Side-chain swaps in a minibinder against a cold-shock protein

The target is a cold-shock protein from Alphaproteobacteria.

Target sequence: MHSKPRPMQGTRVTAHVKWFNGEKGFGFVSPADGTPDAFLHTSVLGAVGLNSIAEGTEINCEVGQGPKGPQVVRIIDVGNVPARGAAPMMGGGGGAPAPGGEEASITGTVKWFKPEKGFGFIAADDGGKDVFIHKSVLRKCGLASLDSDQRVRISIQVTAKGREATWIGPA

Starting binder sequence: SNYYLRLVISEMNSLMREAYGGKYEEPFFEEGDDIEEIIEDFETFKENNPGARIKAESLLSFLRAQLQ

Here is the predicted structure of the unmutated complex.
Amino acid sequence: MHSKPRPMQGTRVTAHVKWFNGEKGFGFVSPADGTPDAFLHTSVLGAVGLNSIAEGTEINCEVGQGPKGPQVVRIIDVGNVPARGAAPMMGGGGGAPAPGGEEASITGTVKWFKPEKGFGFIAADDGGKDVFIHKSVLRKCGLASLDSDQRVRISIQVTAKGREATWIGPA
Amino acid sequence: SNYYLRLVISEMNSLMREAYGGKYEEPFFEEGDDIEEIIEDFETFKENNPGARIKAESLLSFLRAQLQ
């Protein structure tokens, strides 16, 4: 009896597509049994004649536990796509105007700053989202770094997705 | 070489650029960086960027698996 070894073994699971980035050619599936998300590469989709796959699509697949963690190694079949009308436009397009408004200075406490990476976050005293701080702003303001728990005063710019510091100085 | 790790890091950098305007030319994370530090830093990003939560959870799950 002759058998051909497989390059990678997998456990058969039912999952749904959590998200897929067609331009980068990868995404993740969420197994129905609650085990961690499994990596899905476009090459696995190619074996079943697909270049991309819709979010929410049910699949039966084999998930391998390689040295890189869970990944889809083979698609057995592609089930139903969730029934809903035309895919709605993302709700995040066309938010508030890009510039938030007047620059205001507020005080806050540095959560952390990584000098080797050149960025960090500040917990502002206004109770809002943490404020992103980049090393270029520090240099503009005559600073090389920040320490965790350091008290600071910052000017912020609010974007659709977050807040970032435009100026920083002593509290 | 770790091709899948590079794809994951590329998407993490894309999410950071989307949130913070894309005006910073250098990447926030690189393949050679300490995986535990990337996880900690990106957890802070996820907590402050709820629109990215679904993707961020998958990307972090992948990175945590690299530590085993």

All structures and effects on binding here are computational predictions, not measurements.

1. The starting binder is our first template, and it receives Y4F, V8L and E47R. In helix 1, Y4 rests against target F39 and H41, and V8 against target F26; E47, in helix 2, only grazes target K111. Together the swaps are predicted to be highly damaging. The binder has no reliable placement, and we cannot tell which swap is responsible.

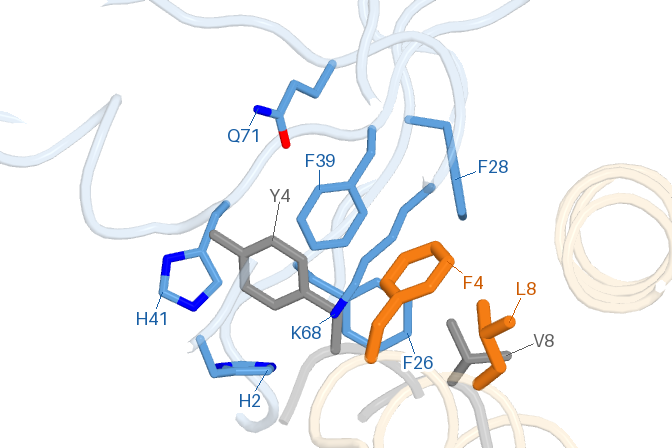
Y4F and V8L near target F26, F39 and H41, with old side chains gray, new ones orange and target residues blue. These views use one predicted model apiece and draw its polar contacts as dashes; the discussion ignores those that don't recur across predictions.

2. K23L replaces a loop lysine that forms a salt bridge with target E164. This is expected to hurt. No dependable complex emerges, but leucine cannot pair with a carboxylate, so losing the bridge is a likely cause.

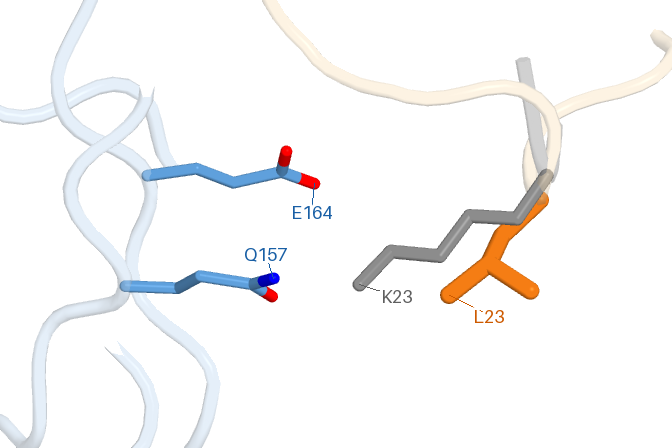
K23L beside target Q157 and E164.

3. In helix 2, T44 hydrogen-bonds to target W112 and lies against both that ring and target F121. T44I is predicted to impair binding severely. The binding geometry becomes uncertain. Isoleucine keeps threonine's branching but adds bulk and lacks the hydroxyl, which suggests that this aromatic patch needs more than a greasy partner.

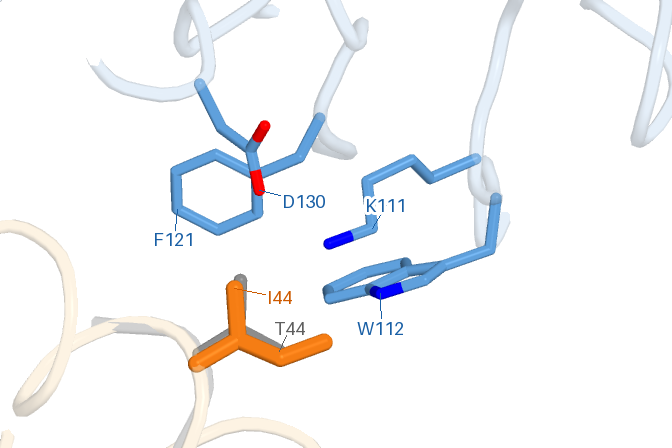
T44I with target K111, W112, F121 and D130.

4. E37Y removes a helix 2 carboxylate that sits close to a like charge, target E116. The swap is predicted to be deleterious. The tyrosine just brushes target K114, while binder D33 settles against target K117. Relieving a repulsion would ordinarily help, and these contacts do not explain the result.

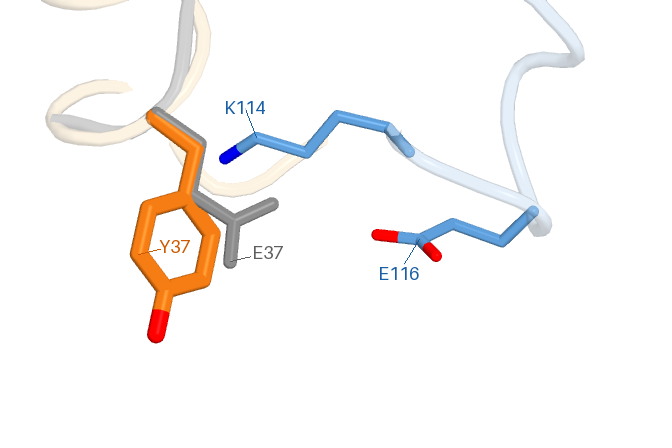
E37Y near target K114 and E116.

5. T44Q puts a longer polar side chain in place of the threonine that touches target W112 and F121. We expect it to hurt, going by the prediction. There is no trustworthy arrangement to inspect, though glutamine may be too long to reproduce the hydrogen bond to W112.

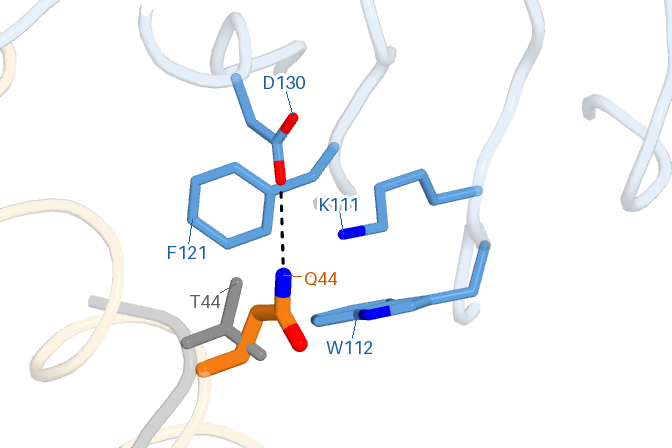
T44Q among target K111, W112, F121 and D130.

6. In helix 3, K55 leans on target W19, and this design makes it K55R. The swap is predicted to improve binding, and the design becomes the template. Arginine touches the same tryptophan; its flat guanidinium group may suit the indole ring better than lysine's amine does.

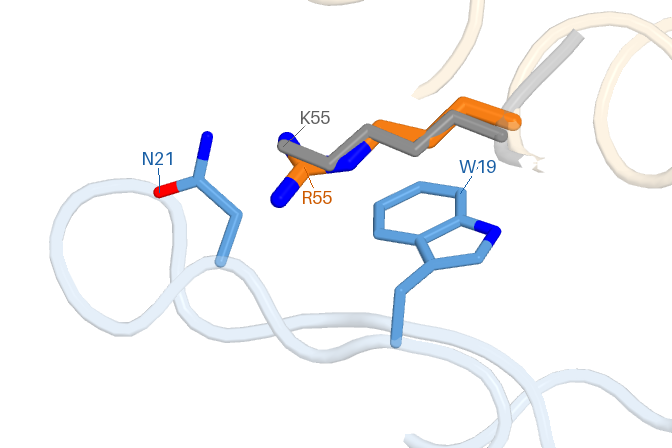
K55R next to target W19 and N21.

7. K23F and D41N come together. Loop residue K23 pairs with target E164, while D41, in helix 2, contacts target W112 and forms salt bridges with target K114 and K117. The combination is predicted to be strongly deleterious. The binder cannot be placed with confidence. Both swaps remove a paired charge, so either or both could be responsible.

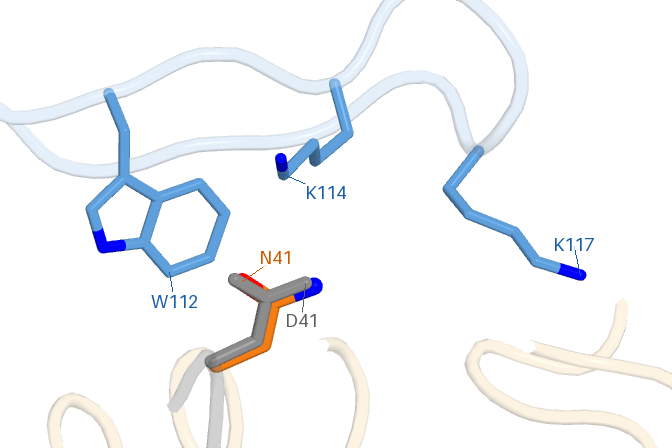
D41N with target W112, K114 and K117.

8. S14D changes a helix 1 serine that hydrogen-bonds to target K24. It is predicted to be beneficial, so D14 joins R55 in the template. The hydrogen bond becomes a salt bridge, and the added charge attraction probably explains the gain. Elsewhere, binder N2 picks up a hydrogen bond to target K68.

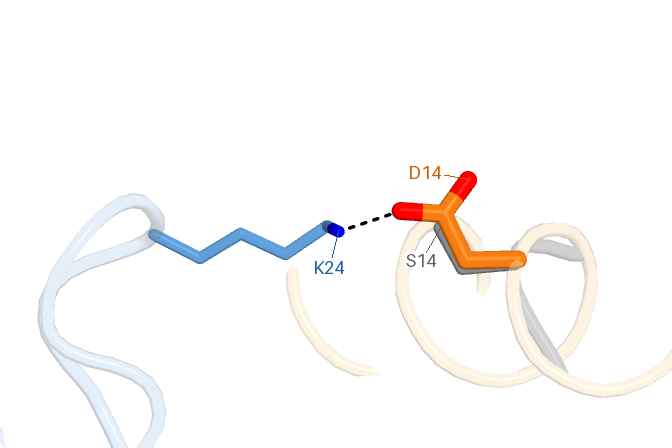
S14D beside target K24.

9. D33R reverses the charge of a loop residue that lies against target K117 and forms a salt bridge with it. This is expected to hurt badly. Arginine pairs with target E116 instead. Binder D41 takes up K117 and binder M16 reaches target F132, while N2 loses its bond to target K68. Salt bridges are apparently not interchangeable here, perhaps because changing partners shifts the loop.

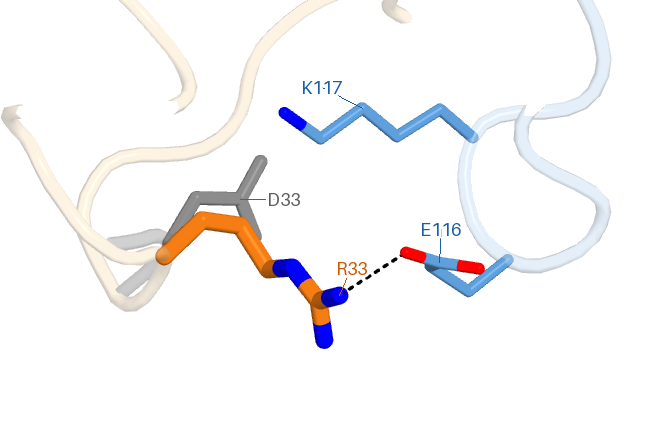
D33R near target E116 and K117.

10. G22Y alters a loop glycine with no lasting target contact, and T44E alters the threonine on target W112 and F121. The pair is predicted to impair binding greatly. Y22 finds no steady partner. E44 keeps the ring contacts and pairs with target K111, but lacks the W112 hydrogen bond and approaches the like charge of target D130. Binder N48 loses a hydrogen bond to D130 as well. Glutamate may reach too far, although losing a flexible glycine could also matter.

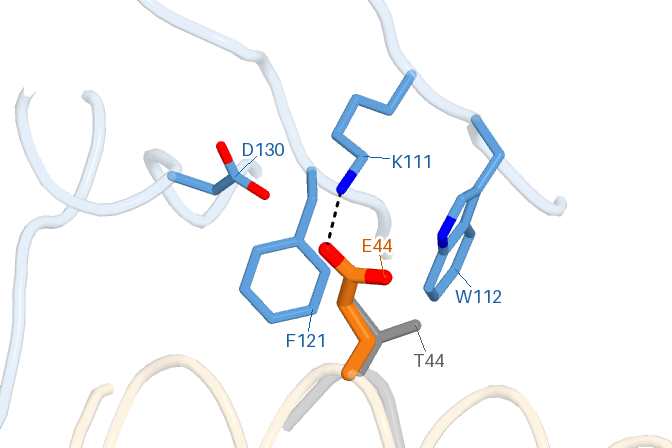
T44E with target K111, W112, F121 and D130.

11. N48, in helix 2, hydrogen-bonds to both the backbone and the side chain of target D130. N48K is predicted to be very damaging. No convincing bound structure results. Although lysine complements aspartate in charge, it probably cannot replace a short amide that can both donate and accept hydrogen bonds.

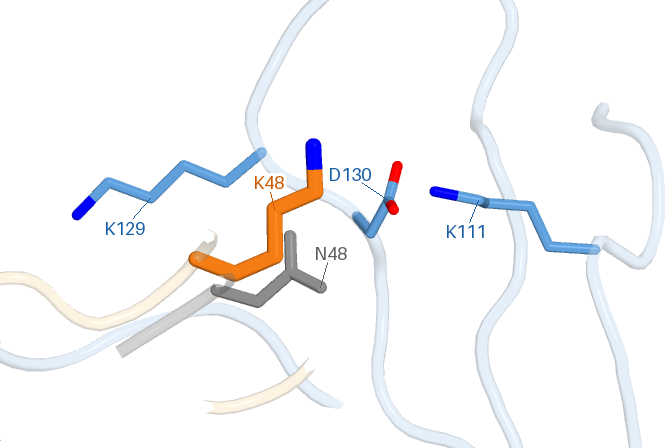
N48K near target K111, K129 and D130.

12. I54W enlarges a helix 3 residue that rests on target K18. The prediction is that it is sharply deleterious. Tryptophan still touches K18 and adds a backbone hydrogen bond to it, and binder S58 also bonds to that lysine. These gains leave the outcome unexplained, though the large ring may be hard to accommodate.

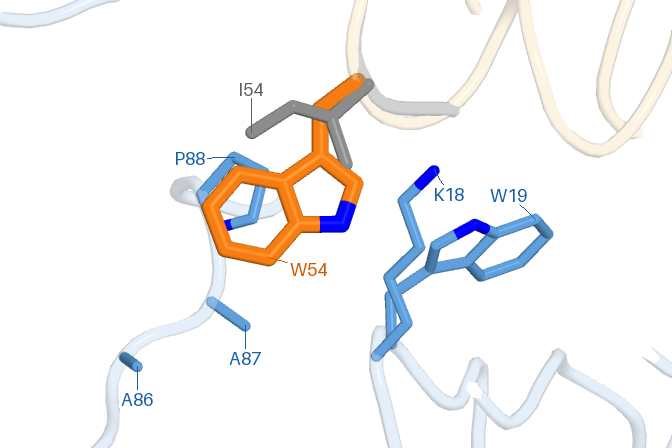
I54W beside target K18, W19 and P88.

13. The binder's own F28, in the loop, nestles against target F119 and F132. F28I is expected to hurt considerably. Isoleucine holds on to F119 alone, and hydrogen bonds from binder N2 to target K68 and from binder N48 to target D130 disappear. Spanning both phenylalanines seems to take the reach of a ring.

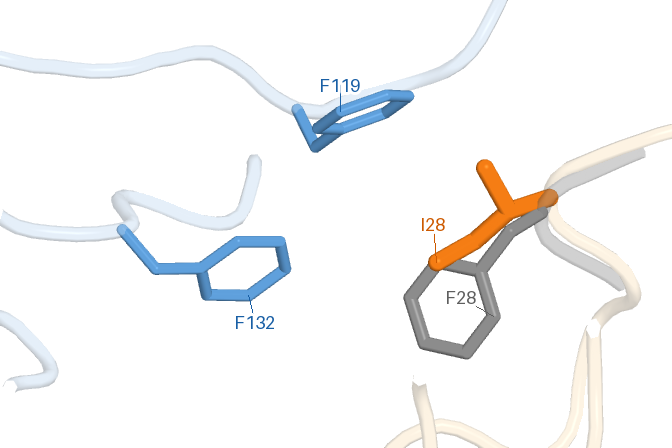
Binder F28I with target F119 and F132.

14. This design combines N2S, S10D and T44V. N2, near the chain's start, hydrogen-bonds to target K68; S10, in helix 1, touches target K24; and T44 sits on target W112 and F121. The set is predicted to be severely damaging. S2 scarcely reaches K68, D10 gains a salt bridge with K24, and V44 keeps the packing without the W112 hydrogen bond. That loss fits the earlier swaps at 44, but its effect is not isolated here.

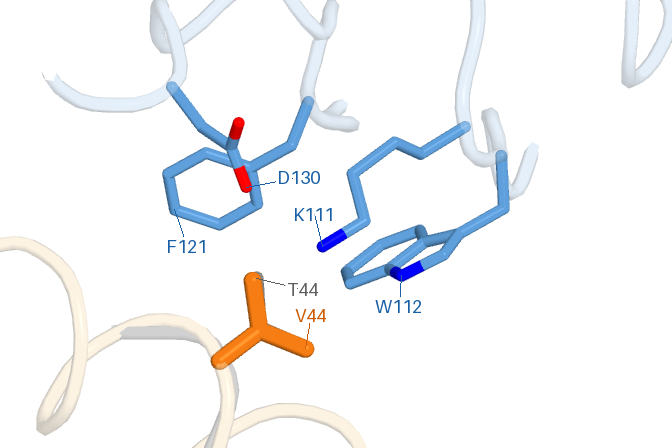
T44V among target K111, W112, F121 and D130.

15. E26D shortens a loop glutamate paired with target K135, while T44D replaces the threonine bonded to target W112. The design is predicted to be advantageous, and both swaps enter the template. D26 now hardly meets K135. D44 keeps the hydrogen bond and the contacts with target W112 and F121, and adds a salt bridge to target K111. Aspartate may be short enough to do both jobs, unlike glutamate, though E26D may contribute. Binder E57 also pairs with target K18, but it does so in designs 10 and 14 too.

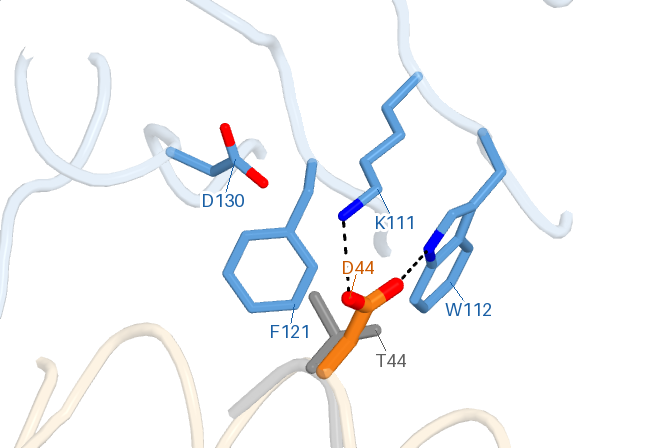
T44D with target K111, W112, F121 and D130.

16. N2E and D26Y change the asparagine bonded to target K68 and the loop aspartate that skims target K135. They are predicted to impair binding. Neither new residue holds a steady target contact, so the cost may come from loosening either site. An opposite charge near K68 does not guarantee a salt bridge.

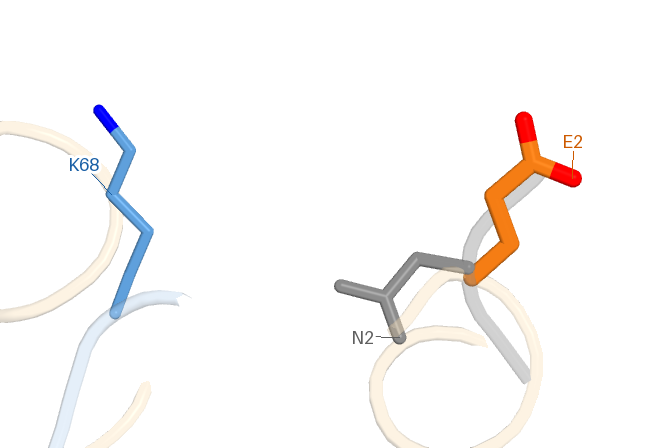
N2E near target K68.

17. Here we have Y4F, E11V and G51F. In helix 1, Y4 lies on target F39 and H41, while E11 touches target W19 and F26, hydrogen-bonds to target N21 and pairs with target K24. G51, in helix 3, has no stable partner. The trio is expected to help, and all three are kept. F4 retains tyrosine's contacts, V11 gives up the polar bonds and rests against K24 and F26, and F51 reaches target K161. Binder V8 also gains contact with F26, and binder S10 bonds to K24, while N2 loses its bond to target K68. Added nonpolar packing may outweigh the lost polar bonds, but no single swap can take the credit.

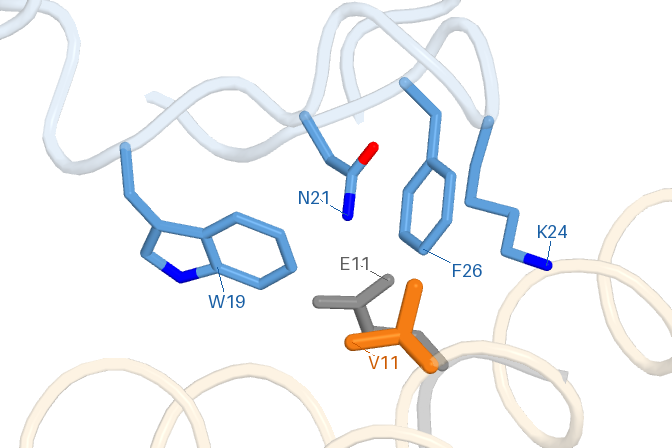
E11V with target W19, N21, K24 and F26.

Design 17 is the best overall. It carries Y4F, E11V, S14D, E26D, T44D, G51F and K55R, which together are predicted to improve binding greatly over the start, with a confidently modelled interface.

Final sequence: SNYFLRLVISVMNDLMREAYGGKYEDPFFEEGDDIEEIIEDFEDFKENNPFARIRAESLLSFLRAQLQ

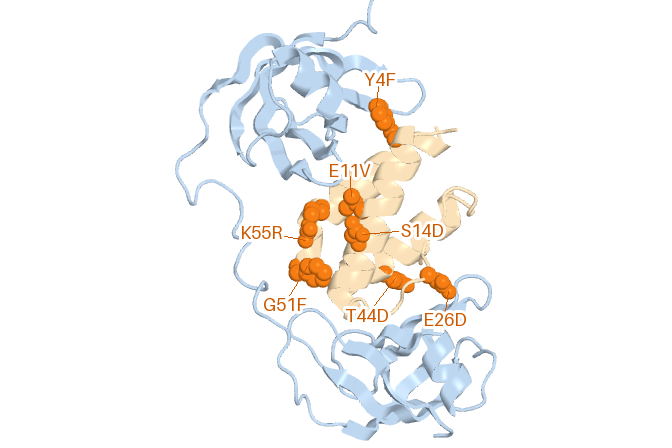
The whole final complex, with the target pale blue, the binder pale orange and side chains that differ from the start as orange spheres.

So what does this target want? The predictions favor covering two aromatic patches with nonpolar side chains. On one, binder F4, L7, V8, V11, L59 and F62 cover target W19, F26, F28 and F39, with arginine preferred over lysine at binder position 55. On the other, binder M16, Y20, Y24, F28 and F29 meet target F119, F121 and F132, and the ring at 28 appears especially useful.

Around these patches, the predictions favor matched charges: acids at binder positions 14, 33 and 41 for target K24, K117 and K114, and lysine at 23 for target E164. Binder position 44 fares best with a short polar side chain that hydrogen-bonds to target W112, either threonine or aspartate, and position 48 with asparagine for target D130. They argue against nonpolar or longer residues at 44, positive charges at 33 or 48, nonpolar residues at 23, tyrosine at 37 and tryptophan at 54.